Student: The target is the preprotein translocase subunit SecB from Bacteroidota: MQKAAFSIINYQFDKVSIDLNNHNSKDLSLSFDTSGIYFNENQNFELRFVVKVAQNTDENPFAEISCKGTFKFENIDSFDNIPEFFYRNSIAILFPYVRAYLSLVTTQANVPGIILPTLNLSNLESELKKNTTQI

The starting design is a 71-residue minibinder: GPRVFRFRVDGYEFEIILDPEANTLLLRIRNGDNVEEFEFEADFDRDEVFEFEDDDGDVWVLALPFPLLLR

Computed backbone of the complex, before any changes:
Amino acid sequence: MQKAAFSIINYQFDKVSIDLNNHNSKDLSLSFDTSGIYFNENQNFELRFVVKVAQNTDENPFAEISCKGTFKFENIDSFDNIPEFFYRNSIAILFPYVRAYLSLVTTQANVPGIILPTLNLSNLESELKKNTTQI
Amino acid sequence: GPRVFRFRVDGYEFEIILDPEANTLLLRIRNGDNVEEFEFEADFDRDEVFEFEDDDGDVWVLALPFPLLLR
């Protein structure tokens, strides 16, 4: 049996929202979400990585971006055979792109650039696995 | 540029304190009453990436572009 392999084949930022009415000088609060769709027809996986930035935990975000990454598997014939390392590694592949785009968007809006400094890989990996559906 | 950075991620409170004389950084993470601290050696002339494990066993990535942050 050949080993499972995957590669990223595309990524796209399909939502960008900046609302400076929600921006002030208070501390930043960042939140992340991951979710996925596995396509049985072609063994593709769409990973959605969402970042929201607010000035306080309870405030509406002043910045939100959503990234859709498409990955392709080789030598996998079902959702149940997705290797466990895919969930962590796919997030790690997209993270630099999401980080760069958040910094670009906030800088272009002429606010202090926001650099995404850290993320909980274990939490996002678990969330991705839980929030993945197949079609 | 600033020597202390504060932010929140997923409800965790982060504080990063830079020590240019010692080439170190101190990372403090607060979640309610639980406080964890990590110290890393850092080269402030380049981008640095740190992996660390918190008390719950979760793995985190901290990526700091020091030249951009300290310009």

How does it sit on SecB?

Tutor: It has no reliably predicted placement. All structures and binding effects here are computed estimates, not measurements.

Student: Does D58N+L68R reduce binding to the target?

Tutor: No, predicted binding increases, and this becomes the template, the design that further mutations build on. The binder now settles into place: its N58, on strand 6, hydrogen-bonds to target N120, and its loop residue R68 rests against target I115. Either mutation could be responsible.

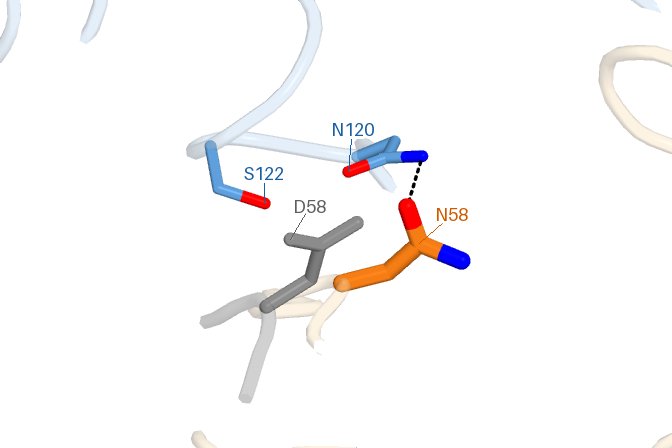
D58N beside target N120 and S122, with the old side chain gray, the new one orange and target residues blue. Here and below, any dashes link polar atoms that lie close in one sampled model; the description keeps to bonds found in a majority of the models.

Student: True or false: the F7L variant would outperform the template.

Tutor: True in the predictions, so it is carried forward. On strand 1, phenylalanine contacts target L28, P117 and T118, whereas leucine meets target L116. Binder V59 and V61 gain packing on target L121 and F95 respectively, though some backbone hydrogen bonds disappear. The smaller side chain may let the interface resettle.

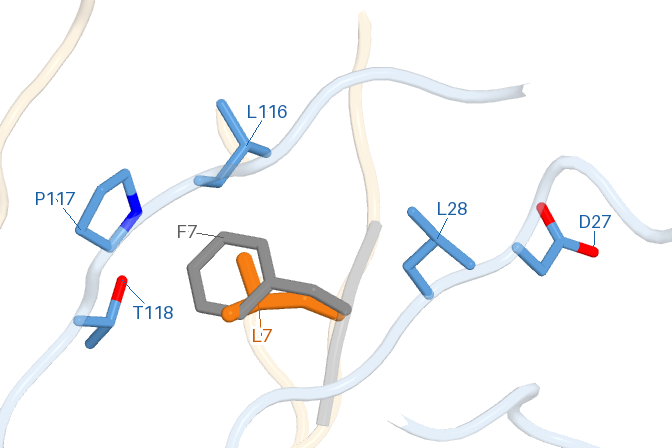
F7L with target L28, L116, P117 and T118.

Student: Is R8K+F14Y+V59I harmful or helpful?

Tutor: Very harmful, the predictions suggest, leaving no dependable placement. In the template, R8 grazes target S29 and N56, F14 lies against target T118, and V59 pairs its backbone with target L121. An added hydroxyl or a bulkier branched side chain might crowd these contacts, but no mutation is isolated.

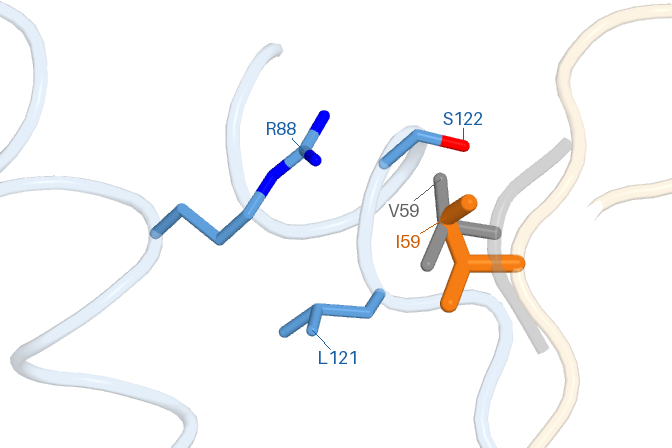
V59I overlaid on the template's pose, with target R88, L121 and S122.

Student: Characterise the binding outcome of I16R+E51D+L62V.

Tutor: Severely impaired predicted binding, with no settled pose. Binder I16 and E51 only brush target L116 and L121 in the template, while its L62 contacts target T118. A charge near a greasy leucine could be costly, as could shortening L62.

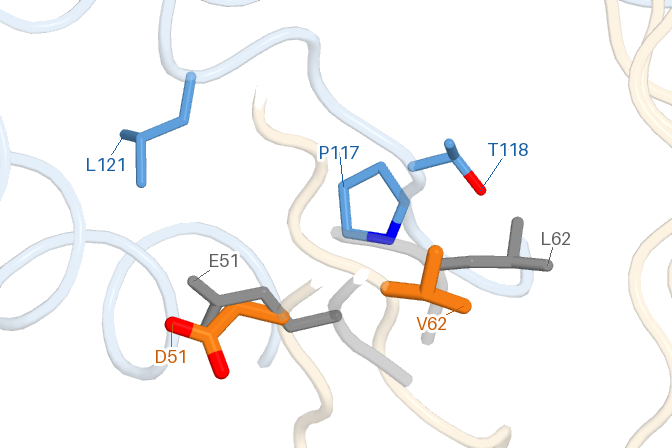
L62V and E51D with target P117, T118 and L121.

Student: Any binding penalty from W60G+V61L?

Tutor: Yes, a large predicted penalty, and the placement becomes uncertain. On the template's strand 6, W60 covers target T118, L119 and N120, while V61 meets target F95 and L121 and pairs backbones with target L119. Glycine removes the broad ring and loosens the strand, a plausible cause, though leucine may contribute.

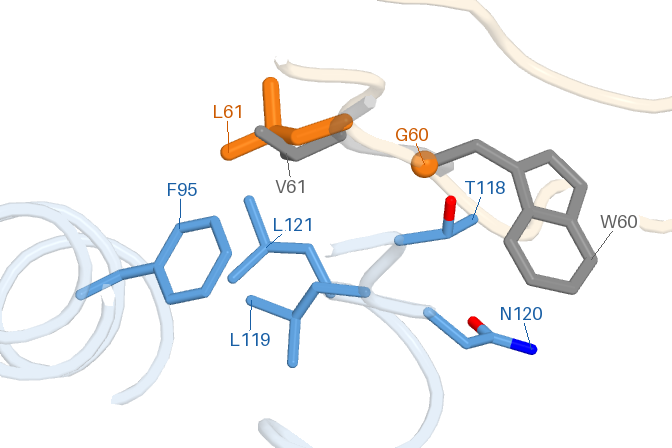
W60G and V61L overlaid on the template's pose, with target F95 and T118 through L121.

Student: Does R8Q+F66Y+R68L reduce binding?

Tutor: No, modelled binding increases, giving a new template. Where R8 only skims the target, Q8 forms backbone hydrogen bonds with target L28 and L30, joining strand 1 to a target strand. Binder position 68 trades a faint contact with target T107 for hydrophobic packing on target I114; position 66 makes no lasting contact either way. The strand pairing may explain the gain, but glutamine cannot take sole credit.

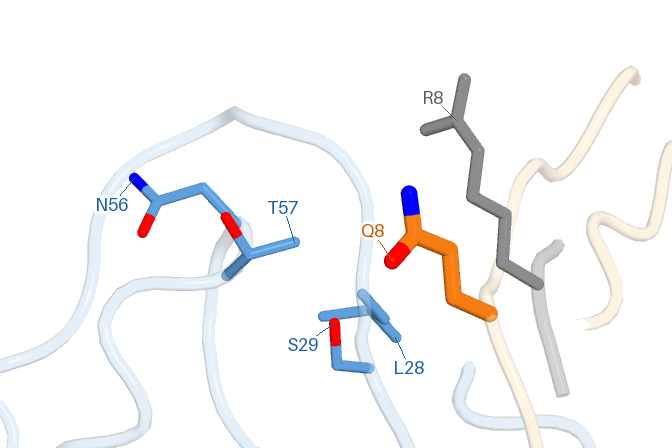
R8Q with target L28, S29, N56 and T57.

Student: True or false: F14M+R71Q would beat the template.

Tutor: False, it is expected to do far worse. Methionine keeps phenylalanine's contact with target T118, but glutamine loses R71's hydrogen bond to target N110. Losing the ring or that bond apparently outweighs a new salt bridge between binder E51 and target R88.

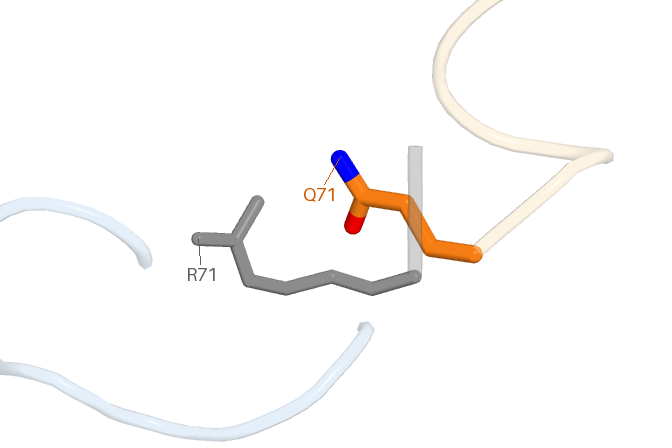
R71Q, with the earlier binder overlaid on the new pose and no target residue close enough to draw.

Student: Is A63D harmful or helpful?

Tutor: Predicted to be very harmful. Alanine nestles against target R99 and P117. Aspartate keeps the backbone pairing with P117 and gains a salt bridge to R99, but loses the packing. Presumably the bridge cannot repay stripping water from a charge in this snug spot.

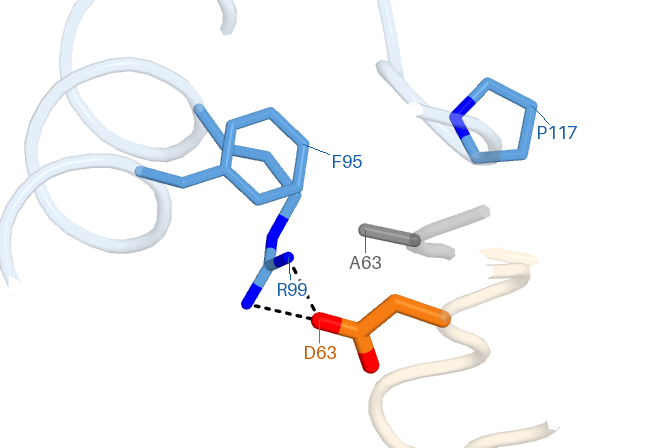
A63D with target F95, R99 and P117.

Student: How would you characterise binding with L7F+I16A?

Tutor: Improved, as modelled, and both mutations join the template. L7 touches target L28 and L30; phenylalanine adds target L116 and T118, spanning both target segments. On strand 2, alanine gives up most of I16's contact with target L116. Since F7L helps in the earlier template, phenylalanine's value probably depends on its surroundings, perhaps on room freed by alanine.

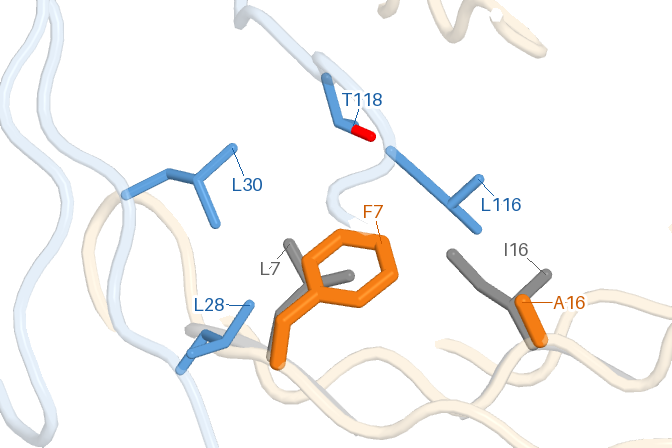
L7F and I16A with target L28, L30, L116 and T118.

Student: Any penalty from D47Y?

Tutor: Yes, a heavy computed penalty. This loop aspartate forms a salt bridge with target R99, whereas tyrosine merely leans on it. Binder F5 and L62 also lose packing, despite gains elsewhere, so the bulky ring may shift the interface unfavorably.

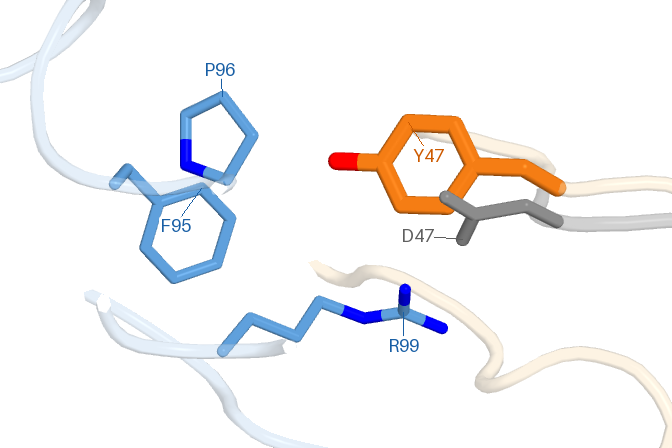
D47Y with target F95, P96 and R99.

Student: Does W60Q+L68Y reduce binding?

Tutor: Yes, predicted binding falls sharply, and no clear pose remains. Glutamine probably cannot replace tryptophan's broad cover over target T118 through N120. Binder L68 only grazes target I114 in this template, but its replacement may matter too.

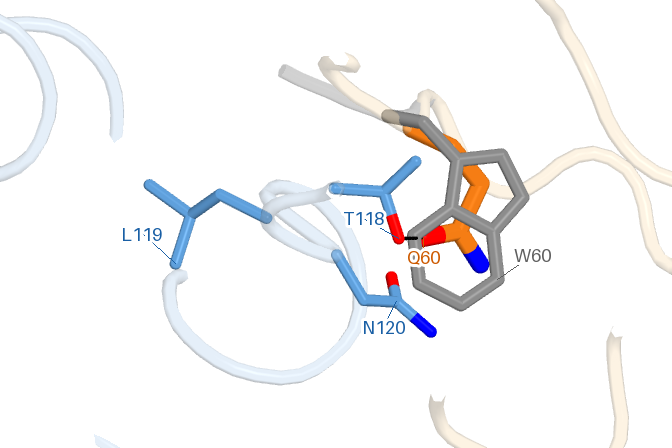
W60Q with target T118, L119 and N120.

Student: True or false: F5E would outperform the template.

Tutor: False, they roughly tie in the predictions, so the template stays. Both side chains contact target I114, and glutamate adds a hydrogen bond to its backbone. The ring appears dispensable here.

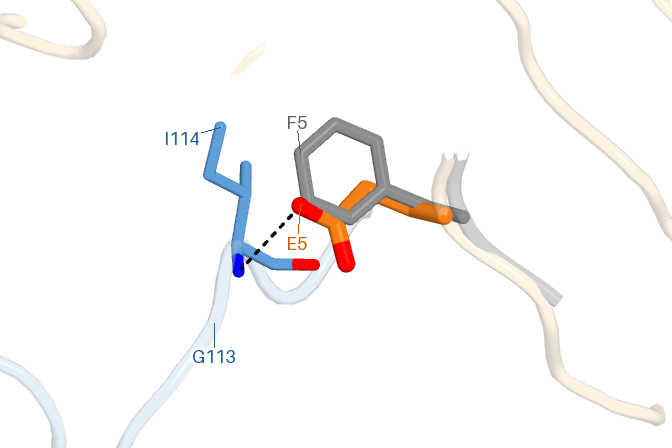
F5E with target G113 and I114.

Student: Is L64Y harmful or helpful?

Tutor: Very harmful as modelled, with no trustworthy placement. Binder L64, on strand 6, only brushes target L116, so its contacts don't explain a loss this large.

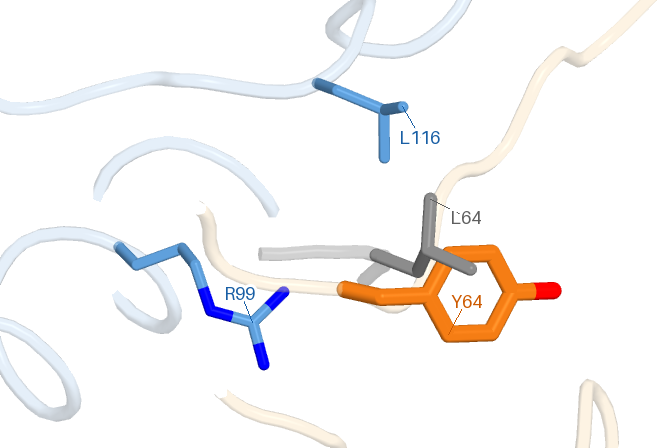
L64Y with target R99 and L116.

Student: Characterise the outcome of F5L+Q8M+D47N.

Tutor: Greatly impaired predicted binding, and an unresolved pose. The mutations alter three template contact points: F5 on target I114, Q8 alongside target L28 and L30, and D47 bridging to target R99. Asparagine removes that bridge's negative charge, but the effects cannot be separated.

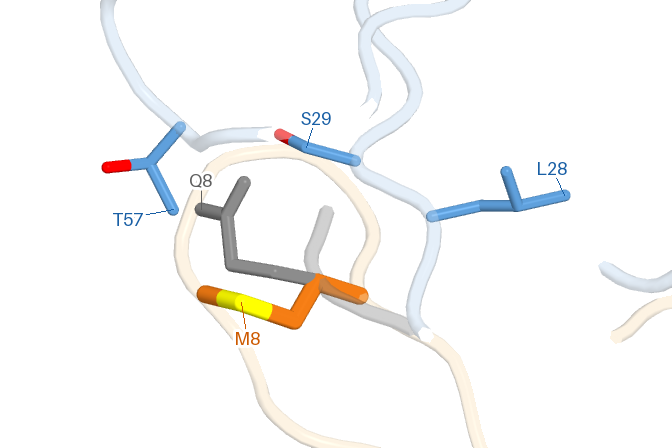
Q8M with target L28, S29 and T57.

Student: Any penalty from D47Q+V59L+L68W?

Tutor: None predicted, and no bonus either, so the template stands. Q47 loses the salt bridge to target R99, and W68 loses leucine's light touch on target I114. L59 keeps valine's backbone bonds and packs against target R88 and L121. Gains and losses may cancel.

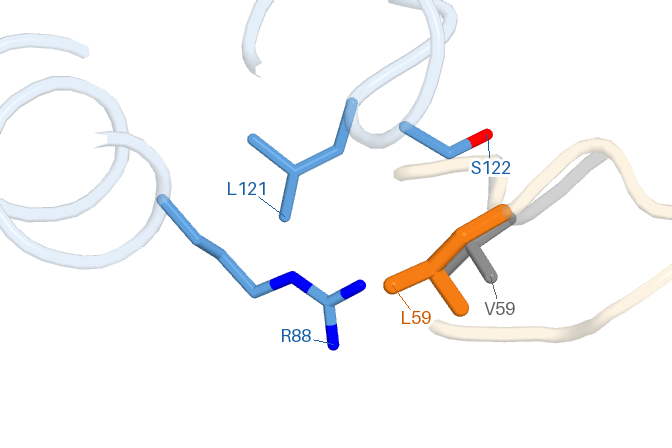
V59L with target R88, L121 and S122.

Student: Does L68V reduce binding?

Tutor: Yes, drastically in the predictions, which no longer place the binder reliably. Leucine's slight contact with target I114 doesn't account for that. Valine branches close to the backbone and might reshape the loop.

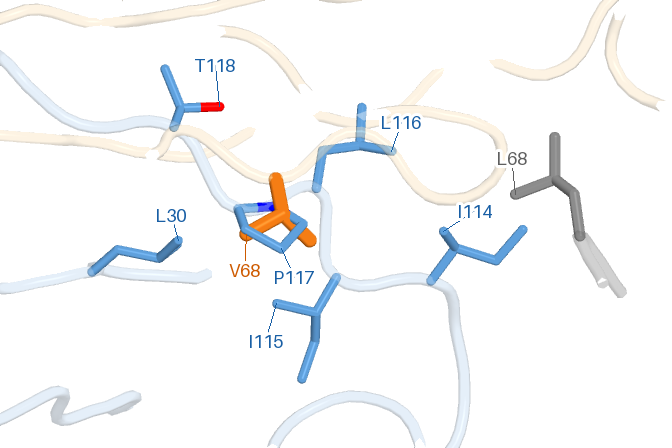
L68V overlaid on the template's pose, with target L30 and I114 through T118.

Student: True or false: F5A would outperform the template.

Tutor: True, predicted binding improves, and it is kept. Phenylalanine contacts target I114; alanine reaches both I114 and L116. Binder R3, P65 and L68 gain packing on target I114, S103 and L116 respectively, although binder D47 loses its salt bridge. Less bulk may let the surfaces come closer.

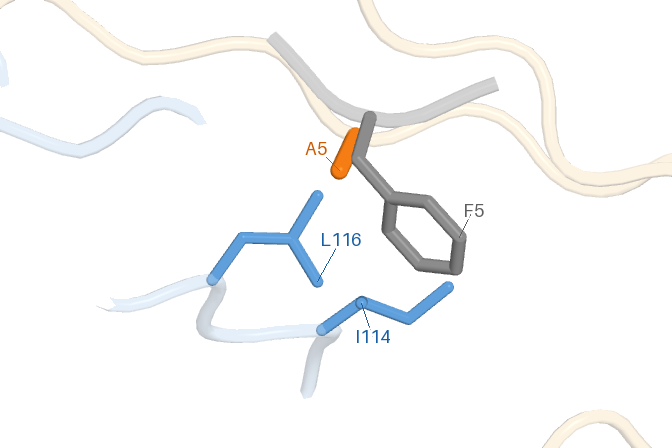
F5A with target I114 and L116.

Student: Which design comes out best overall?

Tutor: That one, predicted to bind far better than the start. It carries F5A+R8Q+I16A+D58N+F66Y: GPRVARFQVDGYEFEAILDPEANTLLLRIRNGDNVEEFEFEADFDRDEVFEFEDDDGNVWVLALPYPLLLR

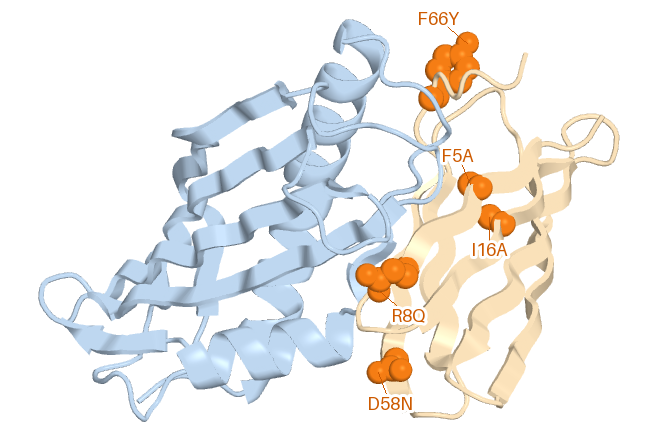
The final complex, with the target pale blue, the binder pale orange and side chains that differ from the start as orange spheres.

Student: So what does this target want from a binder?

Tutor: The predictions favor backbone pairing along two target segments. Binder R6 and Q8 pair with the strand holding target L28 and L30, while binder V59, V61 and A63 pair with target L121, L119 and P117.

Around this, they favor hydrophobic cover: binder F7 spanning both segments, F14, W60 and L62 over target T118, and V61 against target F95. Small alanines suit binder positions 5 and 63, leucine suits 64 and 68, and polar N58 and D10 hydrogen-bond to target N120.

They disfavor aspartate at binder position 63, tyrosine at 47 or 64, valine at 68 and probably losing W60. Close packing and strand pairing appear to count for more than salt bridges.